# Shaping a minibinder against a Bacillaceae PRD protein

The target is a PRD domain-containing protein from Bacillaceae.

Target sequence: MDASLKERIDLLHNTNQINDDIFHRLPDIFEKVEKFLDVKLTEENAGSFASHISVALQRISEKKAVTEIAAELETVIEKNPDFYQYAKQLLSENSGDVDINAEAAFITLYFCLLTGRENE

Starting binder sequence: MVRLLLLLNAMVLEILITIVKVVKENGGKAADVIERMFRNHKRNLKAVMARVKKGIKEDPKNKKKYKKIYKDLKKIEKRRKEVKSEFESLL

The two are predicted to dock like this:
């Protein structure tokens, strides 16, 4: 894991934005994302993504997942079904019966930004 | 897309605001990390604002939509500056 990304995740943990389970899972989650997208995650390109997915996992664990998918975001997931399906897999590991579809849609948008697809 | 980027930047700012509140209430040593988070957000937000300003000039059919998005981006910028000032007062 990038050292500055680790510092960011440490801060989220130390300020109680994410629980211990999520904190310990994030390195593996980031490694999976790097392999799936064939990118290196750094503070520069992925700082906002790292904060977002960490807090999204916390919302899911608290049964407070966002549920609304804006029309423009529906277009993004329709154009990128592979990203959307993988985002749902990542978020579902501890989701129980929580509806994670909207959270996964936002993660799909980050995958587009990380890979440069948003320019198409 | 720019409306989605507006939404992402708003959501990420809320995370940063919450961190600053916790540091204010409970104390903490994270100034360098929090400053980096503010710099990253500022850079990302300015990129979206520049893209919207280009849209105002080059896509007059959607000028009203772009102007509304720009106004909302300026509100996010103002809020970021306010929270950053609050954070700096803790140092």
């Amino acid at each position: 894991m990038d050292a500055s990304l680790k510092e960011r995740i440490d801060l989220l943990h130390n300020t109680n934005q994410i629980n211990d389970d999520i904190f310990h899972r994030l390195p593996d989650i980031f490694e999976k994302v790097e392999k799936f997208l064939d990118v290196k995650l750094t503070e520069e390109n992925a700082g906002s993504f790292a904060s977002h997915i960490s807090v999204a996992l916390q919302r899911i664990s608290e049964k407070k997942a966002v549920t609304e998918i804006a029309a423009e975001l529906e277009t993004v997931i329709e154009k990128n079904p592979d990203f959307y399906q993988y985002a749902k897999q990542l978020l579902s590991e501890n989701s129980g019966d929580v509806d994670i579809n909207a959270e996964a849609a936002f993660i799909t948008l980050y995958f587009c930004l990380l890979t440069g697809r948003e320019n198409e | 897309m720019v409306r989605l980027l507006l939404l992402l930047n708003a959501m990420v700012l809320e995370i940063l605001i919450t961190i600053v509140k916790v540091v204010k209430e409970n104390g903490g040593k994270a100034a360098d990390v929090i400053e980096r988070m503010f710099r990253n957000h500022k850079r990302n937000l300015k990129a979206v604002m520049a893209r919207v300003k280009k849209g105002i000039k080059e896509d007059p059919k959607n000028k009203k939509k772009y102007k509304k998005i720009y106004k909302d981006l300026k509100k996010i910028e103002k809020r970021r500056k306010e929270v950053k000032s609050e954070f700096e007062s803790l140092l």

Every structure and binding outcome here is a computer prediction, not a laboratory measurement.

## Where the binder's first two helices meet the target

What happens when the binder changes I to F at position 15, V to S at 22 and N to K at 40? Its I15 rests on target S51 and V55, V22 lies against target T15, and N40 hydrogen-bonds to target E43.

Predicted affinity decreases, so the starting design remains the running best. F15 also reaches target L12, S22 stays on T15, and K40 switches to a salt bridge with target E44. Binder L5, L7 and V12 lose their packing, perhaps because the larger ring nudges the first helix.

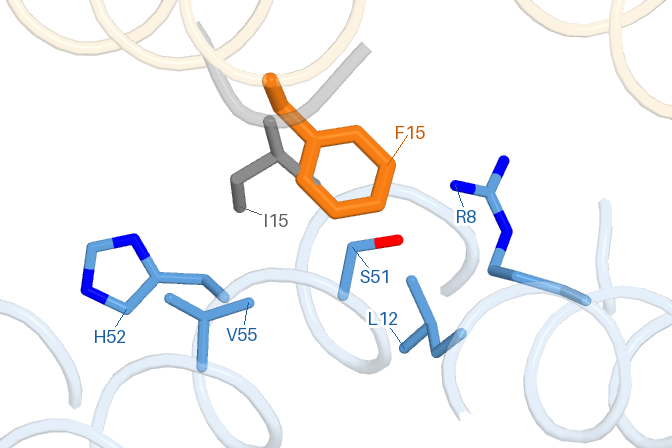
I to F at binder position 15 near target L12, S51 and V55, with the old side chain gray, the new one orange and target residues blue. Dashes in these pictures mark polar contacts in a single prediction; some don't hold up in repeat predictions, and the text doesn't count them.

How does I to M at position 15 fare alongside I to H at 34? Binder I15 touches target S51 and V55, while I34 sits against target L11.

Computed binding goes down sharply. Both new residues keep those partners, but binder I19 loses target L11. A polar histidine may suit that leucine poorly, though the two substitutions cannot be judged separately.

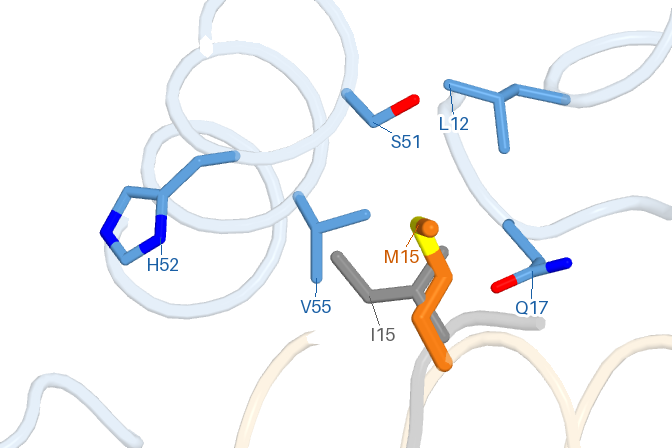
I to M at binder position 15, with target S51, H52 and V55.

What about V to A at position 12 with M to Q at 37? Binder V12 leans on target S48, and M37 lies along target R8.

The design ranks about level with the running best and is not kept. A12 only grazes S48, while Q37 adds a hydrogen bond to R8. Binder N44 loses its bond to S48, so gains and losses may cancel.

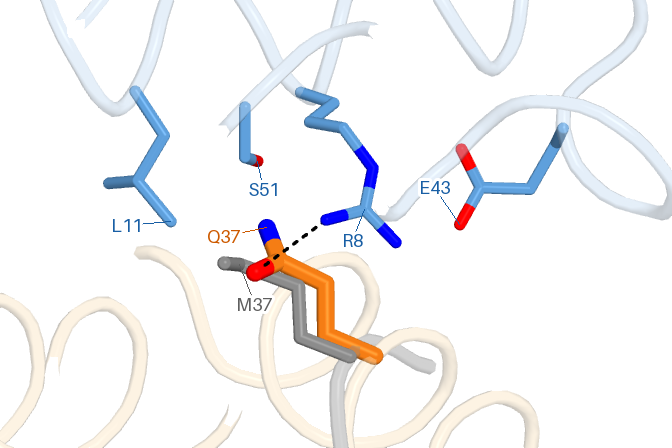
M to Q at binder position 37, with target R8, L11 and E43.

Does it matter if V becomes L at position 33 and R becomes M at 43? Binder V33 contacts target E7 and L11, and R43 hydrogen-bonds to the backbone of target E44.

This is a poorer predicted binder. L33 extends to target R8, but its neighbor I34 loses target L11, which suggests crowding. M43 cannot supply arginine's hydrogen bond and makes no lasting contact.

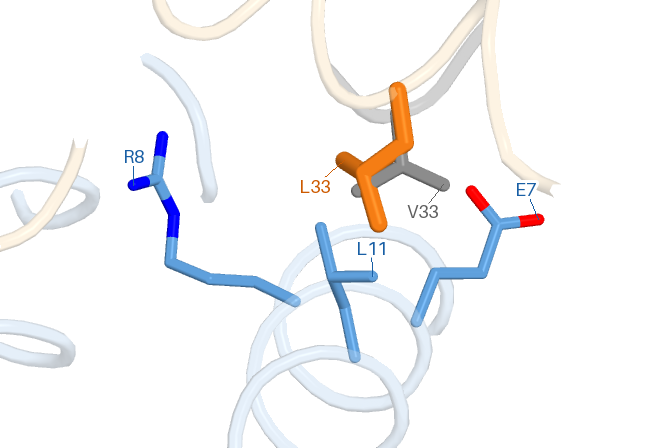
V to L at binder position 33, with target E7, R8 and L11.

## The binder's third helix

What does S to K at position 85 do? Binder S85 has no consistent contact with the target.

Predicted affinity holds steady, and the substitution is set aside. K85 finds no partner either, so its charge is probably too remote to matter.

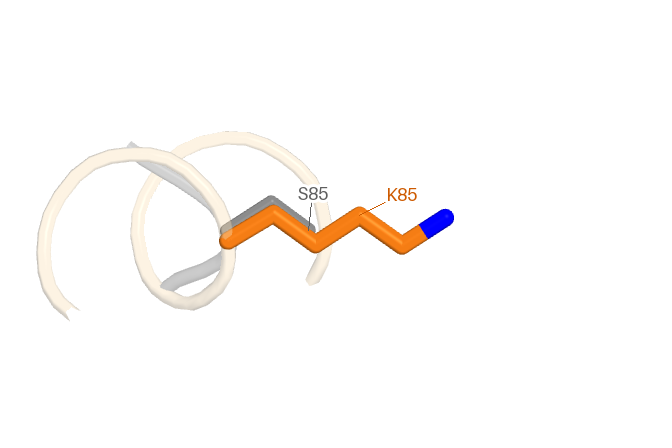
S to K at binder position 85, with no target residue close enough to draw.

## Along the first helix and its neighbors

How does the binder respond to L to P at position 7? Its L7 lies against target F106.

The ranking is essentially unchanged, and the running best stays. P7 makes no stable contact, and binder L8 also loses F106. Proline usually disrupts helices, but may be tolerated this near the start of one, and the leucine's contact appears dispensable.

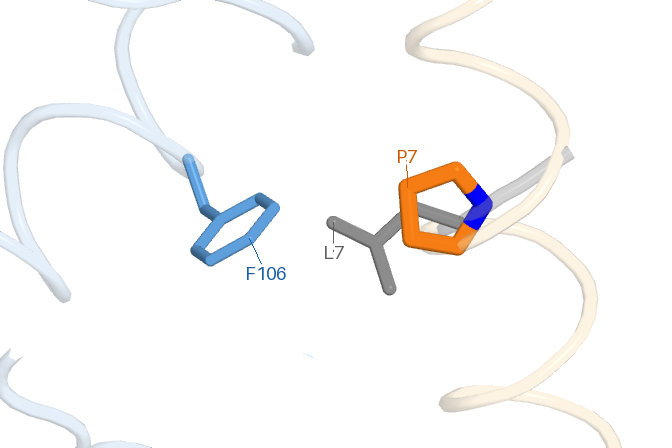
L to P at binder position 7, with target F106.

What comes of M to L at position 11 with N to D at 40? Binder M11 nestles against target H52 and F106, and N40 hydrogen-bonds to target E43.

The pair underperforms in silico. The binder's new L11 keeps both partners, while D40 forms a salt bridge with target R8 but sits near the like charge of E43. That repulsion or leucine's branched shape could be responsible.

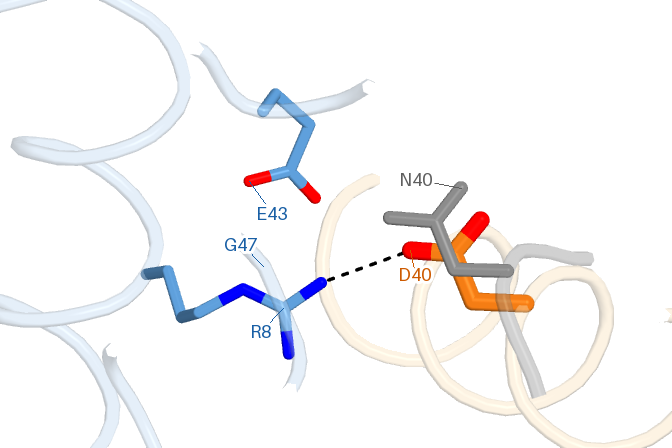
N to D at binder position 40, with target R8, E43 and G47.

And I to T at position 15 on its own? The binder's isoleucine covers target S51 and V55.

Computed binding stays about where it was, and threonine is not adopted. It merely brushes target L12 and V55, so snug packing here seems optional. Threonine shares isoleucine's branching next to the backbone, which the earlier phenylalanine and methionine lack, but those came with other substitutions.

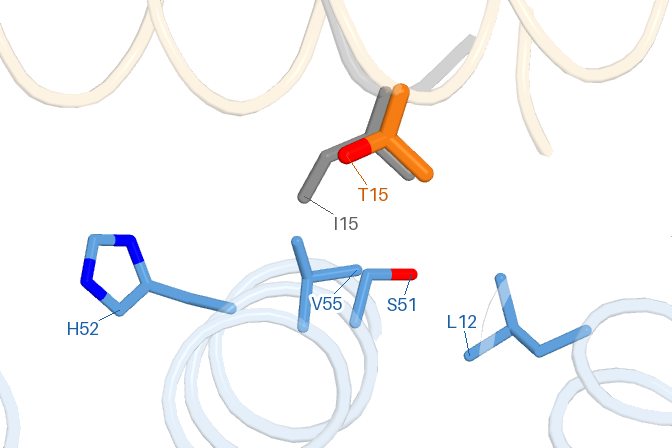
I to T at binder position 15, with target L12, S51 and V55.

What follows from L to Y at position 8, R to K at 43 and K to R at 65? Binder L8 fits among target F106, L109 and Y110, R43 bonds to the target E44 backbone, and K65 has no regular partner.

The design ranks far lower. Y8 keeps Y110 but trades F106 and L109 for target S48 and L113, while K43 and R65 make no lasting contact. Tyrosine may be too bulky and polar for the leucine's site, though the lost bond at 43 could contribute.

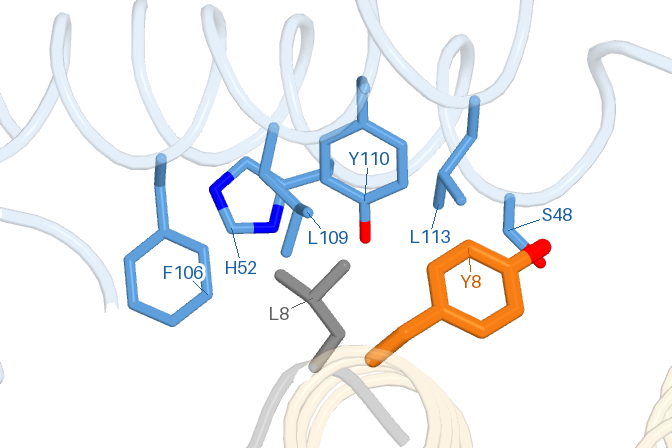
L to Y at binder position 8, with target S48, F106, L109, Y110 and L113.

What is the effect of V to I at position 23? Binder V23 only skims target T15.

Predicted affinity increases, and this becomes the running best. I23 still makes only glancing contact with T15. Binder R36 gains a hydrogen bond to the target S4 backbone and a salt bridge with target E43, but both also appear in lower-ranked designs, so the contacts do not explain the gain.

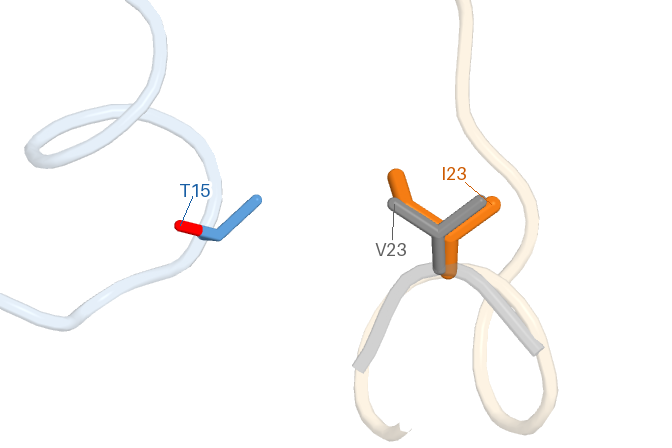
V to I at binder position 23, with target T15.

How do M to Y at position 11 and V to I at 33 work together? Binder M11 meets target H52 and F106, and V33 meets target E7 and L11.

They make a much poorer predicted binder. Both keep their partners and I33 adds target R8, but binder R43 and N44 lose their hydrogen bonds to the target. The added bulk may prevent the helices from seating closely.

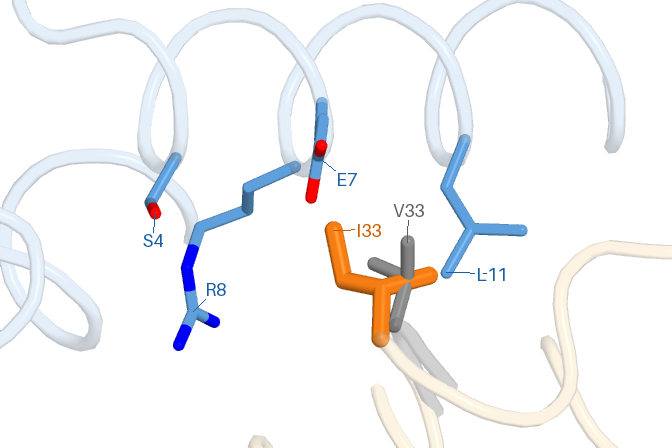
V to I at binder position 33, with target E7, R8 and L11.

## Around target S48, Y110 and F106

Where do V to N at position 12 and N to E at 40 lead? Binder V12 rests on target S48, while N40 in the running best hardly reaches target R8 and E43.

The design outperforms the running best in silico and replaces it, with both substitutions. N12 stays on S48 and hydrogen-bonds to target Y110. E40 forms a salt bridge with R8, lies against target G47 and hydrogen-bonds to S48. Polar side chains seem to suit this polar stretch, although neither is tested alone.

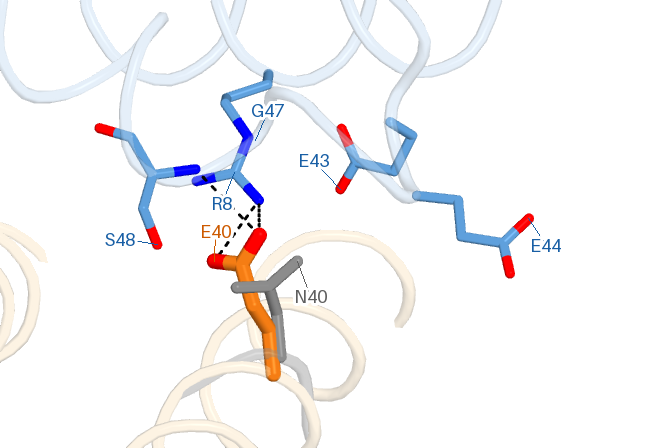
N to E at binder position 40, with target R8, G47 and S48.

What does N to P at position 12 bring? Binder N12 touches target S48 and bonds to target Y110.

Computed binding drops steeply. P12 scarcely reaches Y110, and binder M1 and L5 lose their packing. Since alanine was tolerated here, the likely cause is proline distorting the helix, more than the missing hydrogen bond.

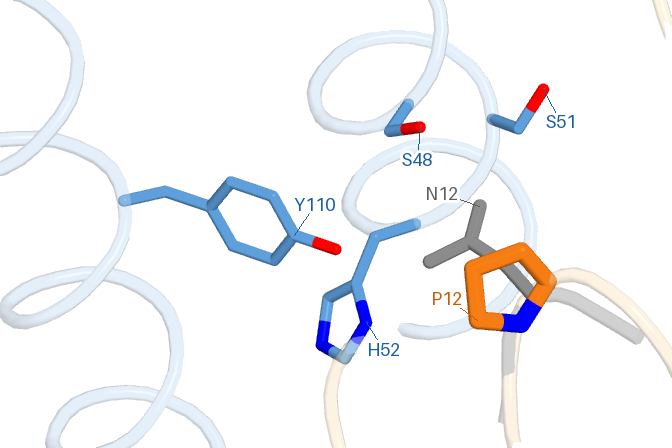
N to P at binder position 12, with target S48 and Y110.

How does L to A at position 8 play out with A to N at 30? Binder L8 contacts target F106, L109 and Y110, and A30 sits on target L11.

This design ranks lower. N30 keeps L11, but A8 retains only F106. Alanine probably underfills the site, and together with the tyrosine trial this points to a medium-sized hydrophobic residue.

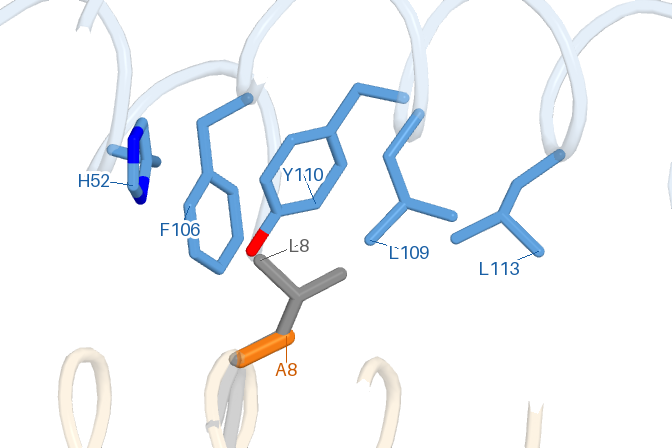
L to A at binder position 8, with target F106, L109 and Y110.

What if L becomes I at position 4 and M becomes K at 11? Binder L4 lies against target E72, L73 and L109, and M11 against target H52 and F106.

Predicted affinity decreases. I4 keeps its partners and adds a backbone hydrogen bond to E72. K11 loses H52 and brings a positive charge close to target R59, making it the likelier cause.

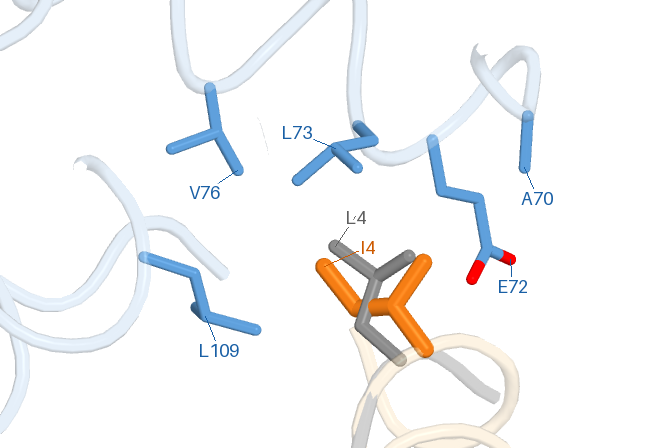
L to I at binder position 4, with target E72, L73 and L109.

## Around target L11 to Q17 and R8

What happens with V to D at position 22, A to Q at 30 and I to V at 34? Binder V22 touches target T15, while A30 and I34 both touch target L11.

The result is a better predicted binder, and all three substitutions enter the running best. Each keeps its partner. D22 adds a hydrogen bond to target N16, and Q30 bonds to target N14 and the E7 backbone. The combination plausibly satisfies the polar rim while keeping L11 covered.

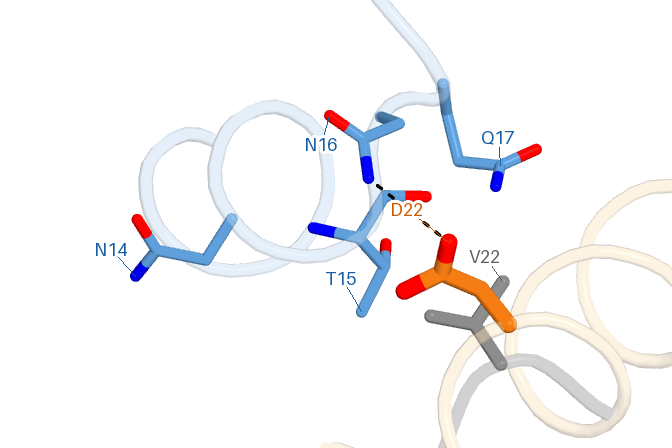
V to D at binder position 22, with target N14, T15, N16 and Q17.

Do K to D at position 29 and K to R at 54 make a difference? Binder K29 brushes target L11 and N14, and K54 has no steady partner.

Computed binding is about the same, and neither is kept. Neither new residue engages the target, which probably explains why even a charge reversal passes quietly.

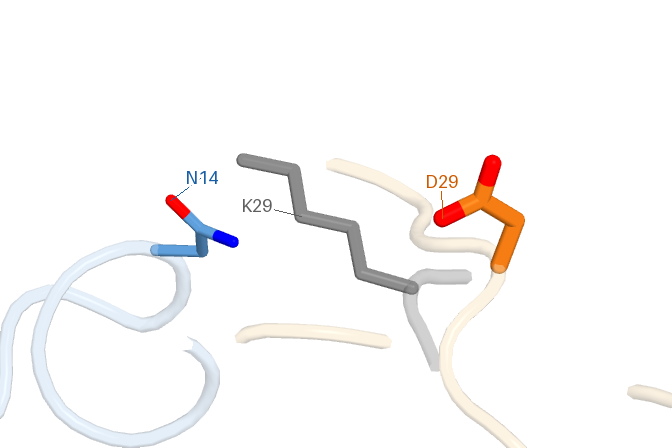
K to D at binder position 29, with target N14.

What about A to F at position 10 with E to D at 40? Binder A10 has no consistent contact, while E40 pairs with target R8, touches G47 and S48, and lies near E43.

The design ranks on a par with the running best, which stays. F10 finds no partner, and D40 keeps only the R8 salt bridge. That bridge may matter more than glutamate's extra reach, which also casts suspicion on the leucine in the earlier aspartate trial.

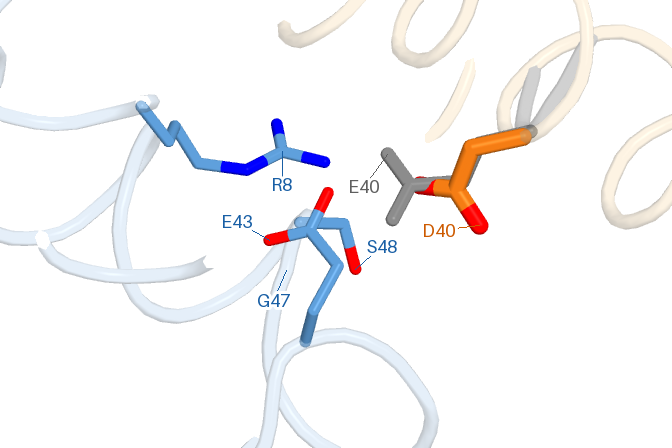
E to D at binder position 40, with target R8, G47 and S48.

How does the binder take I to V at position 19 and K to A at 29? Its I19 spans target L11, L12, T15 and Q17, while K29 grazes target L11 and N14.

Predicted affinity shows no clear change, so both are left behind. V19 loses only L12, and A29 makes no lasting contact. The smaller valine apparently still covers enough of the patch.

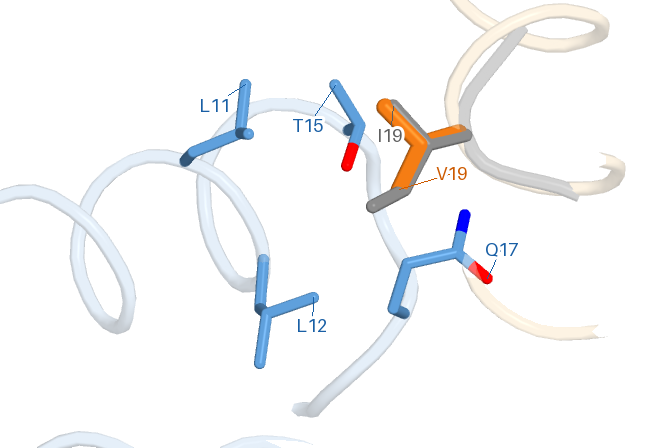
I to V at binder position 19, with target L11, L12, T15 and Q17.

## What this target wants from a binder

The best design overall ranks far higher than the start and has a confidently predicted interface. It carries V to N at position 12, V to D at 22, V to I at 23, A to Q at 30, I to V at 34 and N to E at 40.

Final binder sequence: MVRLLLLLNAMNLEILITIVKDIKENGGKQADVVERMFREHKRNLKAVMARVKKGIKEDPKNKKKYKKIYKDLKKIEKRRKEVKSEFESLL

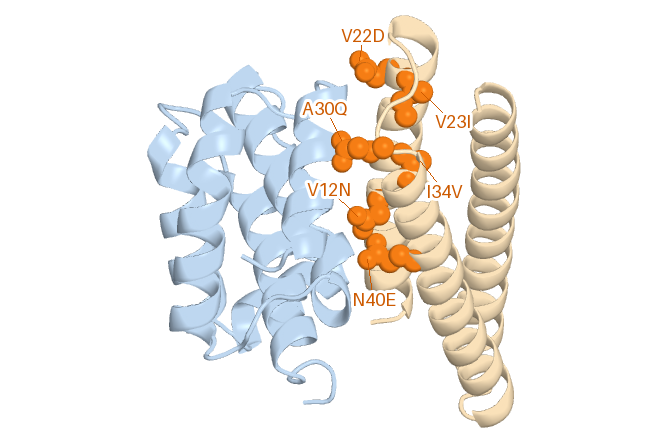
The final complex, with the target pale blue, the binder pale orange and side chains that differ from the start as orange spheres.

The predictions favor hydrophobic side chains of moderate size at the core. Binder L4, L8 and M11 cover the target surface formed by H52, L73, F106, L109 and Y110, and every design altering position 8 or 11 ranks lower, though always with other substitutions. Binder I19, V33 and V34 cover target L11. Isoleucine is favored over valine at 23, for reasons that remain unclear.

Around that core, the predictions favor polar partners: binder N12 for target Y110, D22 for target N16, Q30 for target N14, and an acid at 40 for target R8. Binder positions 7, 15 and 29 tolerate reduced contact, and 10, 54 and 85 seem to matter little.

The clearest thing to avoid is proline at binder position 12. Evidence from combined substitutions also argues against tyrosine at 8 or 11, alanine at 8, extra bulk at 33, histidine at 34, and lysine at 11 or 40, where the target already has arginines nearby.